Mutating a minibinder against an Rrf2 family transcriptional regulator

The target was a bacterial Rrf2 family transcriptional regulator, with this sequence: MNVSVKCEYALRAVLDLTLSPGAQPIRIADIATRQKIPQKFLETILADLKKHGFLESRRGAEGGYLLAKAAETITVGQVLRSVEGGRTGRAALEEPGPLGEFWDRVDDAVAGVIDKTTFAELARNWRDRQARYVPNWEI

The starting design was a minibinder of 67 residues: HLTLRESMDALEQVLTEGGPGYAERLERAYQRARRAYRREPASPEEARRFHALEQMYRFMAAREAAQ

Predicted structure:
């Protein structure tokens, strides 16, 4: 599955906000620095994610972005479809016959993964790996 | 003449800063990077970076044209 740079950065942005502690809005510049995304480009991505109901924003000096809904309810597939602005997968190629049926099965397998993977799960798996990689915590 | 790395750094800086004259600065920075990409053999890493910057340019340029 080919993922555009916009989609990749959208996933990074949502995960960054999921991993951020507390309920405080996160500044755009902080997300851009952590995720290595050009800030002007990130601004357009965050605006699109807000438009689709994944994020909300706060104005003012302590403003920024935060998740608009629980990370347990946001799947990778939802974000990808919103950001692509259209259809994803190989079904859009309209290949007929046995090859078309094969590509439909590939699309279904991909959909099965992305539609069942939440950002809460991604964040949990990441935190679990971080804990395993720090062998001497008692210091 | 900027190297490929220098031209990609400049394009990334425009994509980071925004600001006045954005459409013209974006176009100039992209064309410099594209010309440098044509002149120099690129490592796999440089090629990946250039194509990522090119995707960002195409998206942002399209937004500027629609305004």
């Amino acid at each position: 599955m080919n993922v555009s740079v916009k989609c990749e950065y959208a996933l990074r942005a949502v995960l960054d906000l999921t991993l951020s502690p507390g309920a405080q809005p996160i500044r755009i510049a902080d997300i851009a620095t952590r995720q290595k995304i050009p800030q002007k480009f990130l601004e357009t991505i965050l605006a699109d994610l807000k438009k689709h109901g994944f994020l909300e924003s706060r104005r003012g000096a302590e403003g920024g972005y935060l998740l608009a809904k629980a990370a347990e309810t946001i799947t990778v597939g939802q974000v990808l479809r919103s950001v692509e602005g259209g259809r994803t997968g190989r079904a859009a190629l309209e290949e007929p016959g046995p090859l078309g049926e094969f590509w439909d099965r590939v699309d279904d397998a991909v959909a099965g993964v992305i539609d069942k993977t939440t950002f809460a799960e991604l964040a949990r798996n990441w935190r679990d790996r971080q804990a395993r990689y720090v062998p001497n915590w008692e210091i | 003449h900027l190297t490929l790395r220098e031209s990609m750094d400049a394009l990334e800086q425009v994509l980071t800063e925004g600001g006045p004259g954005y459409a013209e600065r974006l176009e100039r920075a992209y064309q410099r990077a594209r010309r440098a990409y044509r002149r120099e053999p690129a490592s796999p890493e440089e090629a990946r970076r250039f194509h990522a910057l090119e995707q960002m340019y195409r998206f942002m340029a399209a937004r500027e044209a629609a305004q």

Every structure and outcome here came from computational prediction, and none was measured in an assay.

The first candidate was M60L, in the binder's third helix, where the methionine lay against the target's K40, F41 and T44. The predicted effect was weaker binding, so the starting design remained the incumbent, the best design so far. The variant could not be placed reliably on the target. Leucine is also hydrophobic, but it is shorter and branched, and may have lacked the reach and flexibility to follow this surface.

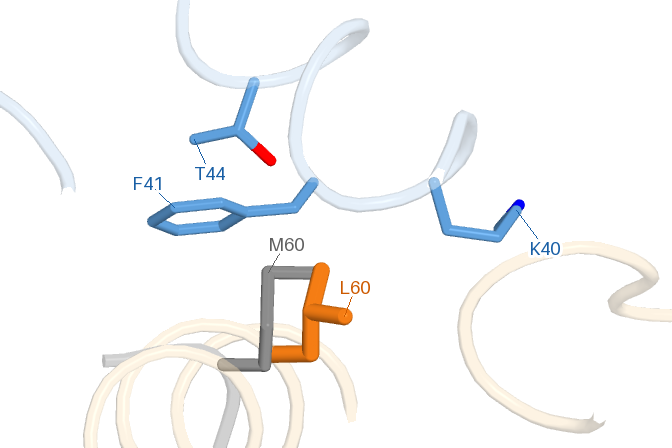
Binder mutation M60L, with the old side chain in gray, the new one in orange, and target residues K40, F41 and T44 in blue. In every panel, a dashed line is a polar contact in that particular model; the discussion ignores those that don't recur across predictions.

R63K changed an arginine one turn farther along the same helix, which rested on the target's T44. The prediction was that, if tested, it should come out about level with the incumbent, and it was not adopted. Lysine kept the T44 contact, probably because either long side chain could lean on the threonine.

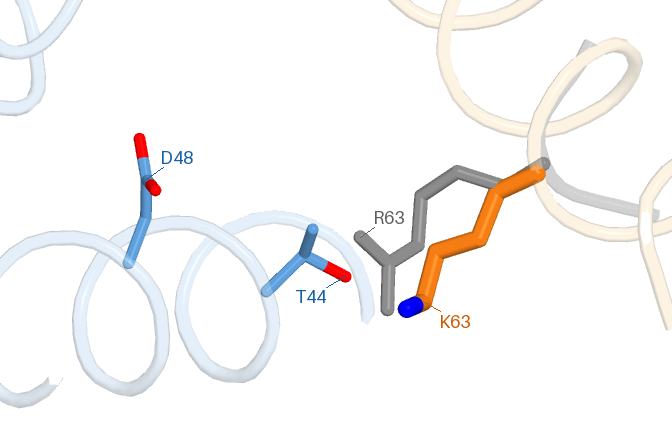
Binder mutation R63K beside target residues T44 and D48.

E12G removed a side chain in the binder's first helix that only grazed the target's P38. This variant was predicted to show weaker binding than the incumbent and was set aside. Glycine still grazed P38, so the contacts did not explain the loss. One possibility is that glycine, with its very flexible backbone, made the helix less stable.

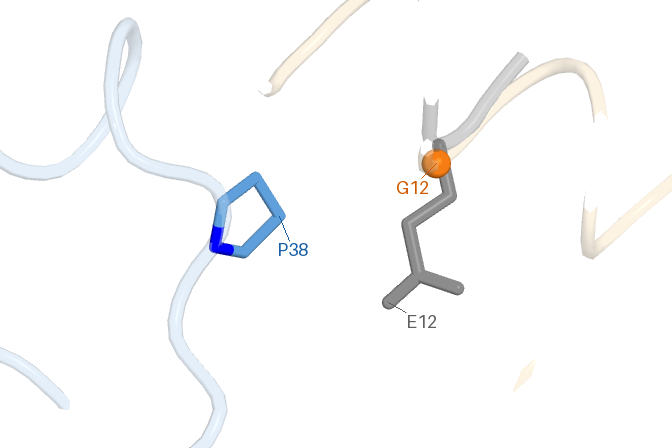
Binder mutation E12G near target residue P38.

M60Y put an aromatic ring in place of the third-helix methionine that covered the target's K40, F41 and T44. Had this mutation been made, binding would be expected to be severely compromised, and the methionine stayed. No trustworthy arrangement of the complex emerged. Taken with the leucine result, this suggested that the site suited a slender, flexible chain, and that a large, rigid ring fitted even less well than a branch.

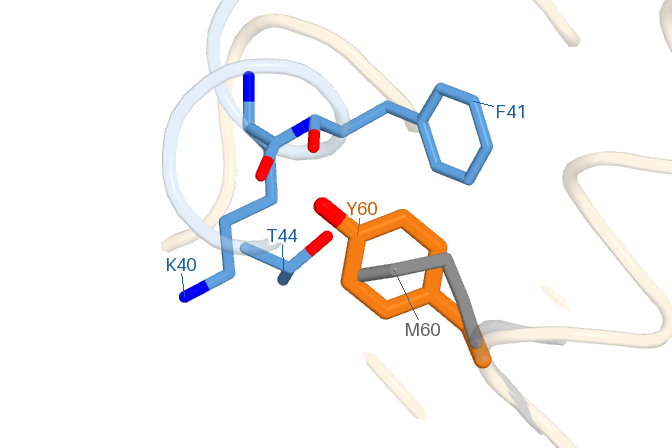
Binder mutation M60Y, laid onto the earlier design's pose, with target residues K40, F41 and T44.

G18Y added a large side chain in the loop after the binder's first helix, where glycine made only glancing contact with the target's K40. It sharply lowered the predicted affinity and was discarded. The binder's position became too uncertain to assign contacts. Glycine can adopt backbone angles that are costly for other residues, and the loop may have needed that freedom, or simply had no room for a ring.

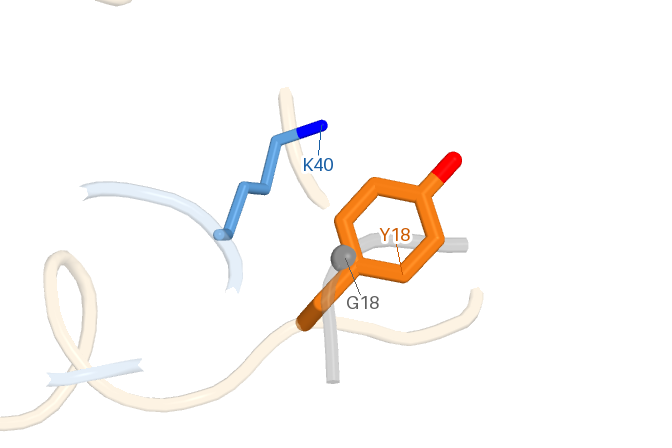
Binder mutation G18Y near target residue K40.

M56R replaced a third-helix methionine nestled among the target's V5, Y9, P38 and F41. The change greatly decreased the binder's computed affinity for the target, leaving the incumbent in place. There was no dependable bound structure to inspect. Those target residues form a largely nonpolar patch, however, and burying a charge there would likely strip it of water without offering a compensating partner.

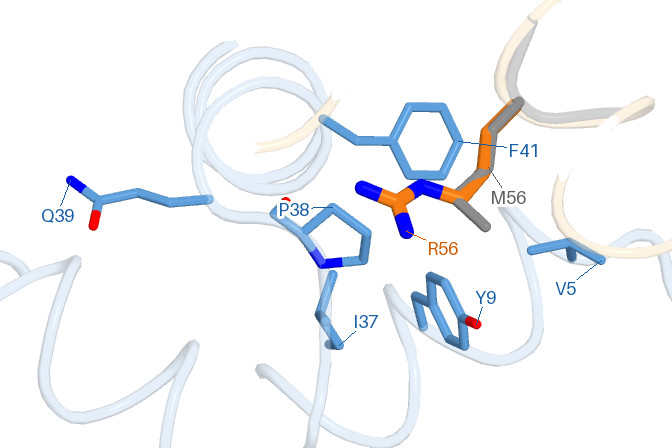
Binder mutation M56R, laid onto the earlier design's pose, with target residues V5, Y9, I37, P38, Q39 and F41.

Y22F removed the hydroxyl from a tyrosine in the binder's second helix that lay against the target's K40. The predicted effect was much stronger binding, and this candidate became the incumbent. Phenylalanine touched the same lysine, so no new contact accounted for the gain. Perhaps the ring was what suited the lysine's hydrocarbon stem, while the hydroxyl had sat unfavorably at the interface or within the binder's own fold.

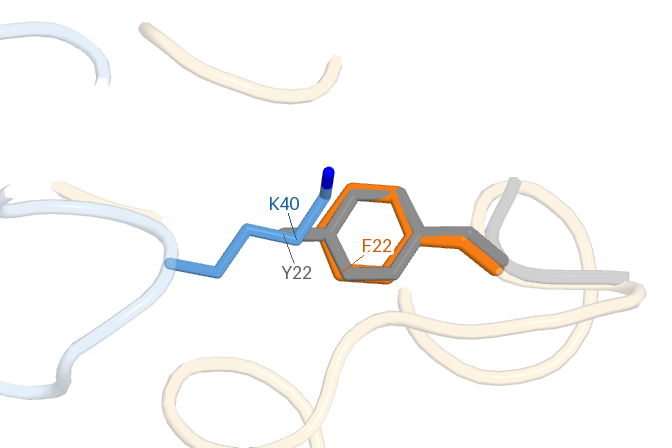
Binder mutation Y22F beside target residue K40.

With Y22F carried forward, M56L altered the methionine in contact with the target's V5, Y9, P38 and F41. If tested, it was expected to come out far behind the incumbent, and it was dropped. The prediction did not settle on a binding position. Since leucine and arginine both fared badly here, being uncharged and hydrophobic was apparently not enough, and methionine's unbranched shape probably mattered too.

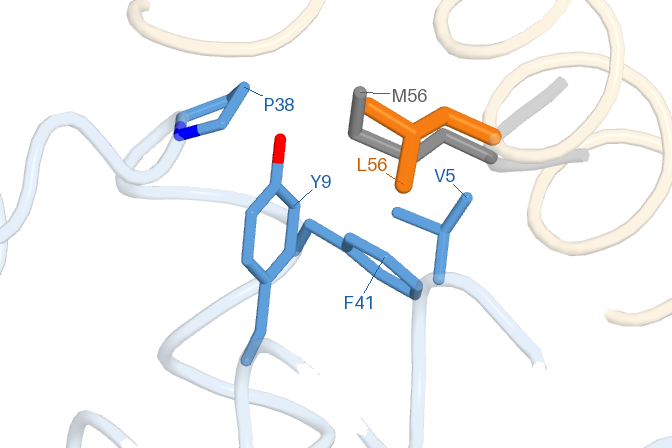
Binder mutation M56L among target residues V5, Y9, P38 and F41.

Q55M changed the neighboring glutamine in the third helix, which touched the target's V5 and formed a hydrogen bond to its backbone. The variant was predicted to bind far more weakly than the incumbent, so glutamine was retained. Its contacts could not be read with confidence. Methionine is similar in length but has no amide, which pointed to the missing hydrogen bond as a plausible cause.

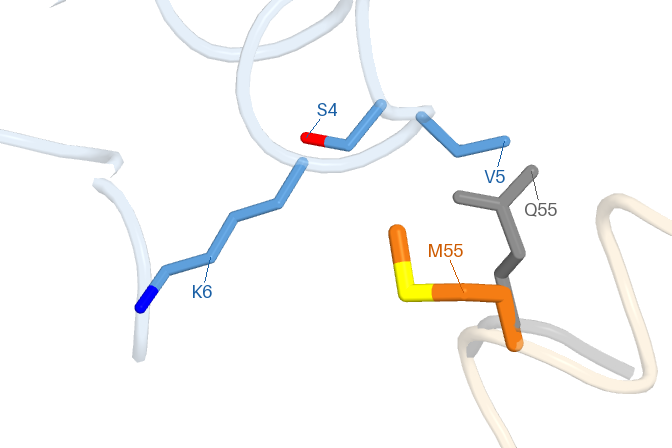
Binder mutation Q55M with target residues S4, V5 and K6.

T16D introduced a negative charge near the end of the binder's first helix, where the threonine's backbone was hydrogen-bonded to the backbone of the target's K40. Had it been made, binding would be expected to improve, and the design carrying Y22F/T16D became the incumbent. Aspartate kept that bond, settled against the target's P38 and added a hydrogen bond to the backbone of its Q39. A target helix begins at Q39, and the first turn of a helix has free backbone NH groups and a partial positive charge. The carboxylate likely helped by capping this exposed end.

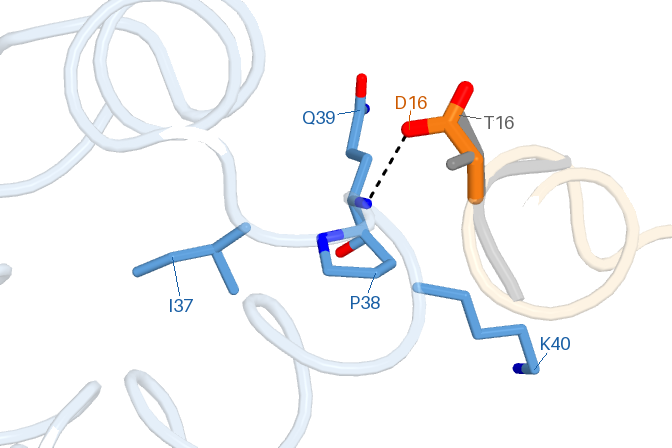
Binder mutation T16D with target residues I37, P38, Q39 and K40.

G18Y was then tried on the Y22F/T16D incumbent, replacing the loop glycine that brushed the target's K40. It lowered the modelled affinity steeply and was not kept. As before, the binder had no reliable placement. The same result on both backgrounds suggested a local problem of loop shape or crowding, which the adopted mutations had not relieved.

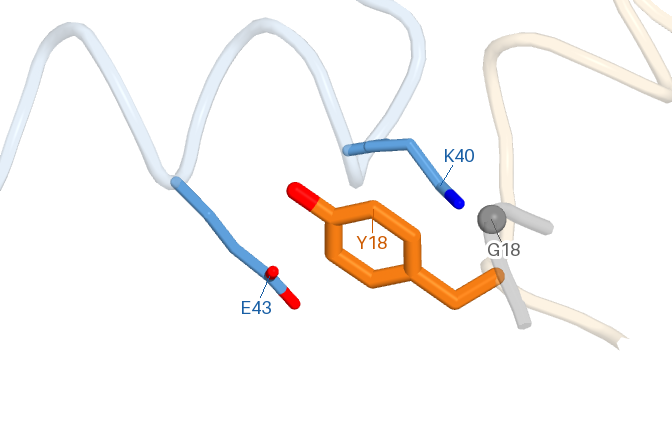
Binder mutation G18Y with target residues K40 and E43.

L15Y enlarged a first-helix leucine whose side chain rested on the target's P38 and whose backbone was hydrogen-bonded to the target backbone at K40 and F41. The change greatly decreased the binder's predicted affinity, and leucine stayed. No convincing complex was obtained. Tyrosine has the same backbone groups, but its bulk may have held them away from their partners, since even backbone hydrogen bonds depend on the side chain fitting.

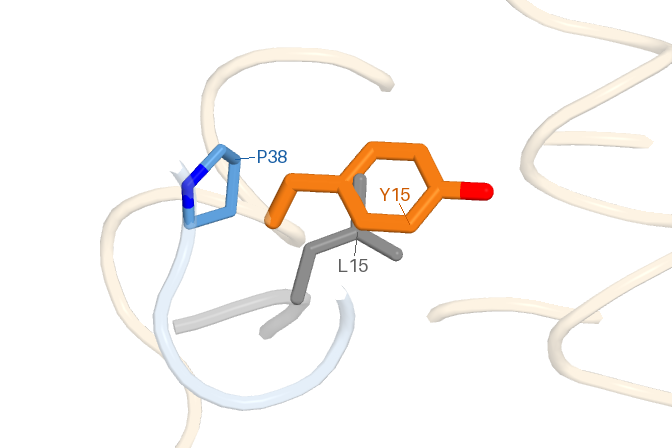
Binder mutation L15Y beside target residue P38.

Q55R placed a longer, positively charged residue where the binder's glutamine touched the target's V5 and bonded to its backbone. The predicted effect was much weaker binding, and the incumbent stood. Where the arginine would sit remained unclear. Arginine can donate hydrogen bonds, yet it fared badly, as methionine had, so the site seemed to call for the particular reach and geometry of glutamine's neutral amide.

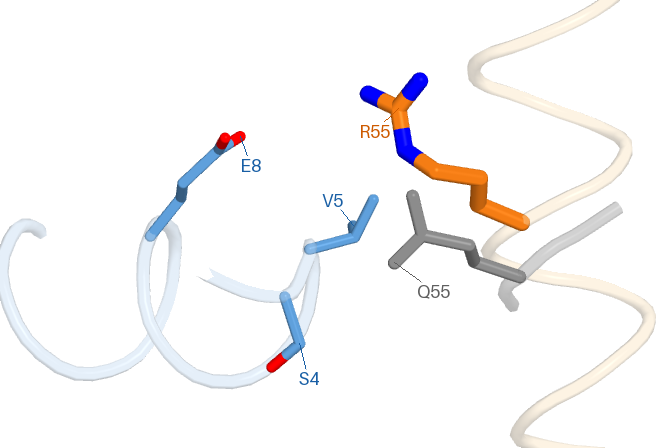
Binder mutation Q55R with target residues S4, V5 and E8.

F59E exchanged a third-helix phenylalanine, which in the incumbent lay against the target's K6 and F41, for an acid. In a test it would be expected to finish behind the incumbent, and it was not carried forward. Glutamate kept both contacts and formed a salt bridge with K6, but it also sat near the target's negative D48, while the binder's R63 came close to the positive K6. These repulsions, together with the loss of aromatic surface, probably outweighed the salt bridge.

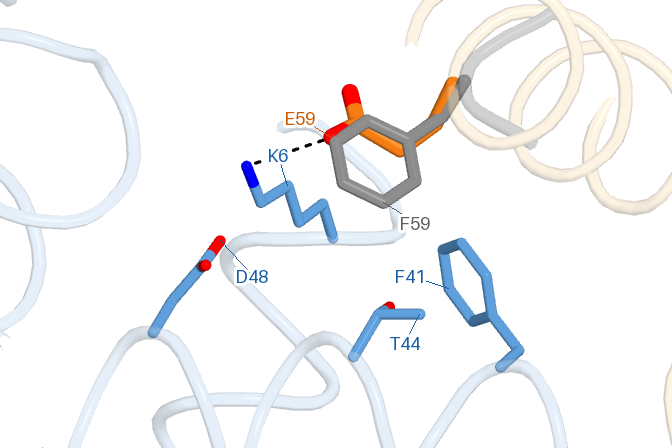
Binder mutation F59E with target residues K6, F41, T44 and D48.

D16V put a nonpolar side chain in place of the first-helix aspartate, which touched the target's P38 and was hydrogen-bonded to the backbone of its Q39 and K40. This variant was predicted to show far weaker binding than the incumbent, so aspartate remained. Valine still touched P38, but the position's hydrogen bonds disappeared, as did the backbone bond between the binder's L15 and the target's F41. Unlike aspartate or the original threonine, valine has no polar side-chain group, and its mismatch with the exposed helix end may have shifted the whole segment.

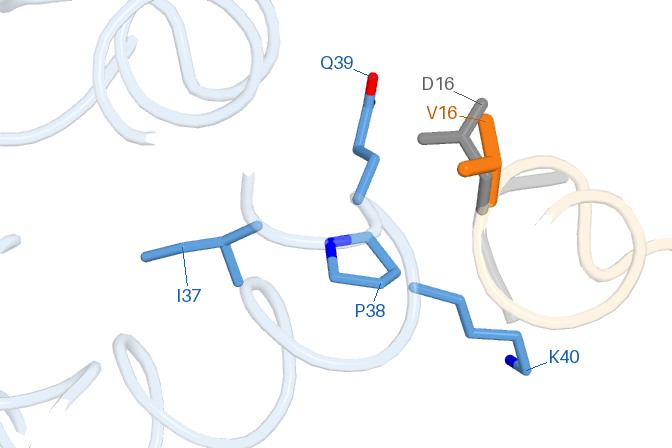
Binder mutation D16V with target residues I37, P38, Q39 and K40.

F22R replaced the second-helix phenylalanine that leaned on the target's K40. Had it been made, binding would be expected to suffer badly, and the incumbent was unchanged. The variant's orientation on the target was uncertain. Arginine may have repelled the lysine, and the advantage of phenylalanine over both tyrosine and arginine suggested a preference for a wholly nonpolar side chain.

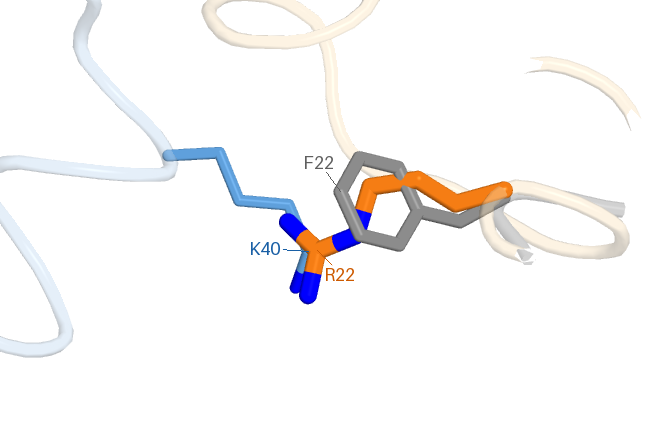
Binder mutation F22R, laid onto the earlier design's pose, with target residue K40.

F59H substituted a smaller, more polar ring for the third-helix phenylalanine lying on the target's K6 and F41. It lowered the computed affinity by a large margin and was rejected. Histidine retained those contacts and gained a hydrogen bond to the target's T44. As with glutamate, a new polar interaction apparently could not make up for lost hydrophobic packing, although the contacts did not explain why histidine suffered more.

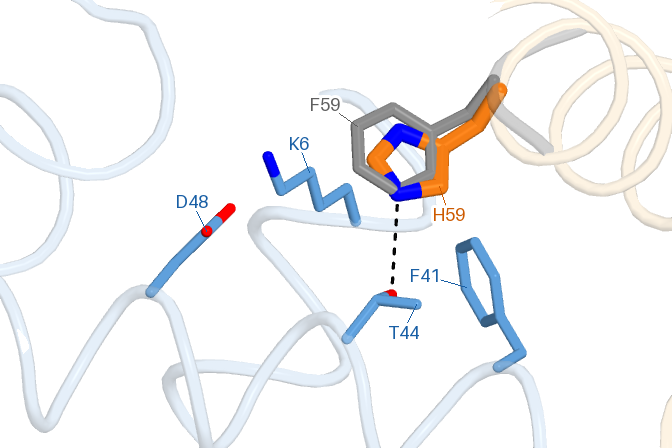
Binder mutation F59H with target residues K6, F41, T44 and D48.

R63E reversed the charge of the third-helix arginine resting on the target's T44. The change did not appreciably alter the binder's predicted affinity, so the incumbent was kept. Glutamate still touched T44, although the binder's M60 no longer did. With arginine, lysine and glutamate performing about equally, charge seemed to matter little at this position.

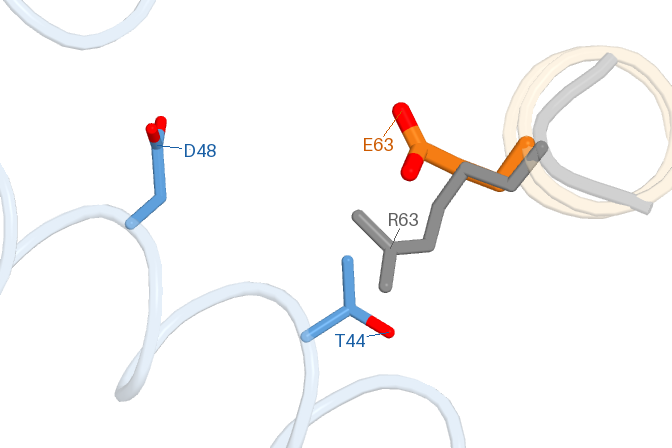
Binder mutation R63E beside target residues T44 and D48.

The best design overall carried T16D/Y22F, had a confidently modelled interface, and was predicted to bind far better than the starting design: HLTLRESMDALEQVLDEGGPGFAERLERAYQRARRAYRREPASPEEARRFHALEQMYRFMAAREAAQ

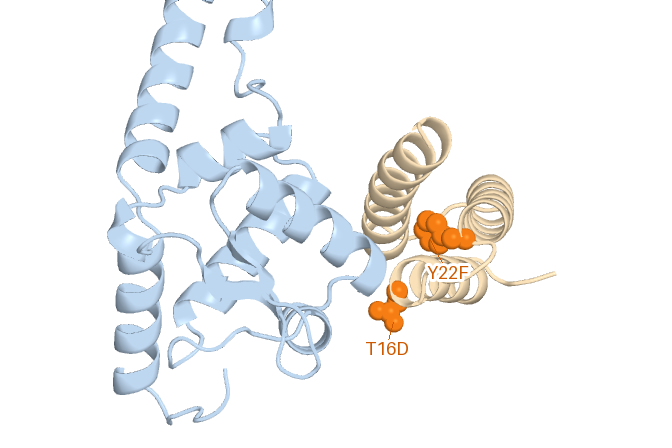
The whole final complex, with the target in pale blue, the binder in pale orange, and the changed binder side chains D16 and F22 as orange spheres.

The predictions favored a binder that met the start of the target helix at Q39, K40 and F41 with hydrogen bonds and surrounded it with closely fitted nonpolar side chains. On the binder, that meant leucine at 15 to rest on the target's P38 and present its backbone, aspartate at 16 to engage the exposed helix end, and phenylalanine at 22 against the target's K40. Along the binder's third helix, they favored glutamine at 55 for the backbone of the target's V5, flexible methionines at 56 and 60 around the target's F41, and a nonpolar aromatic ring at 59. Binder position 63 accepted either charge.

The changes to avoid in the binder, by these predictions, were glycine at helical position 12, tyrosine at 15, 18 or 60, and even the seemingly mild swap of methionine for leucine at 56 or 60. The predictions also disfavored nonpolar replacements at 16 and 55, arginine at 55 or 56, and polar or charged groups at 22 and 59, even when those at 59 brought a new salt bridge or hydrogen bond.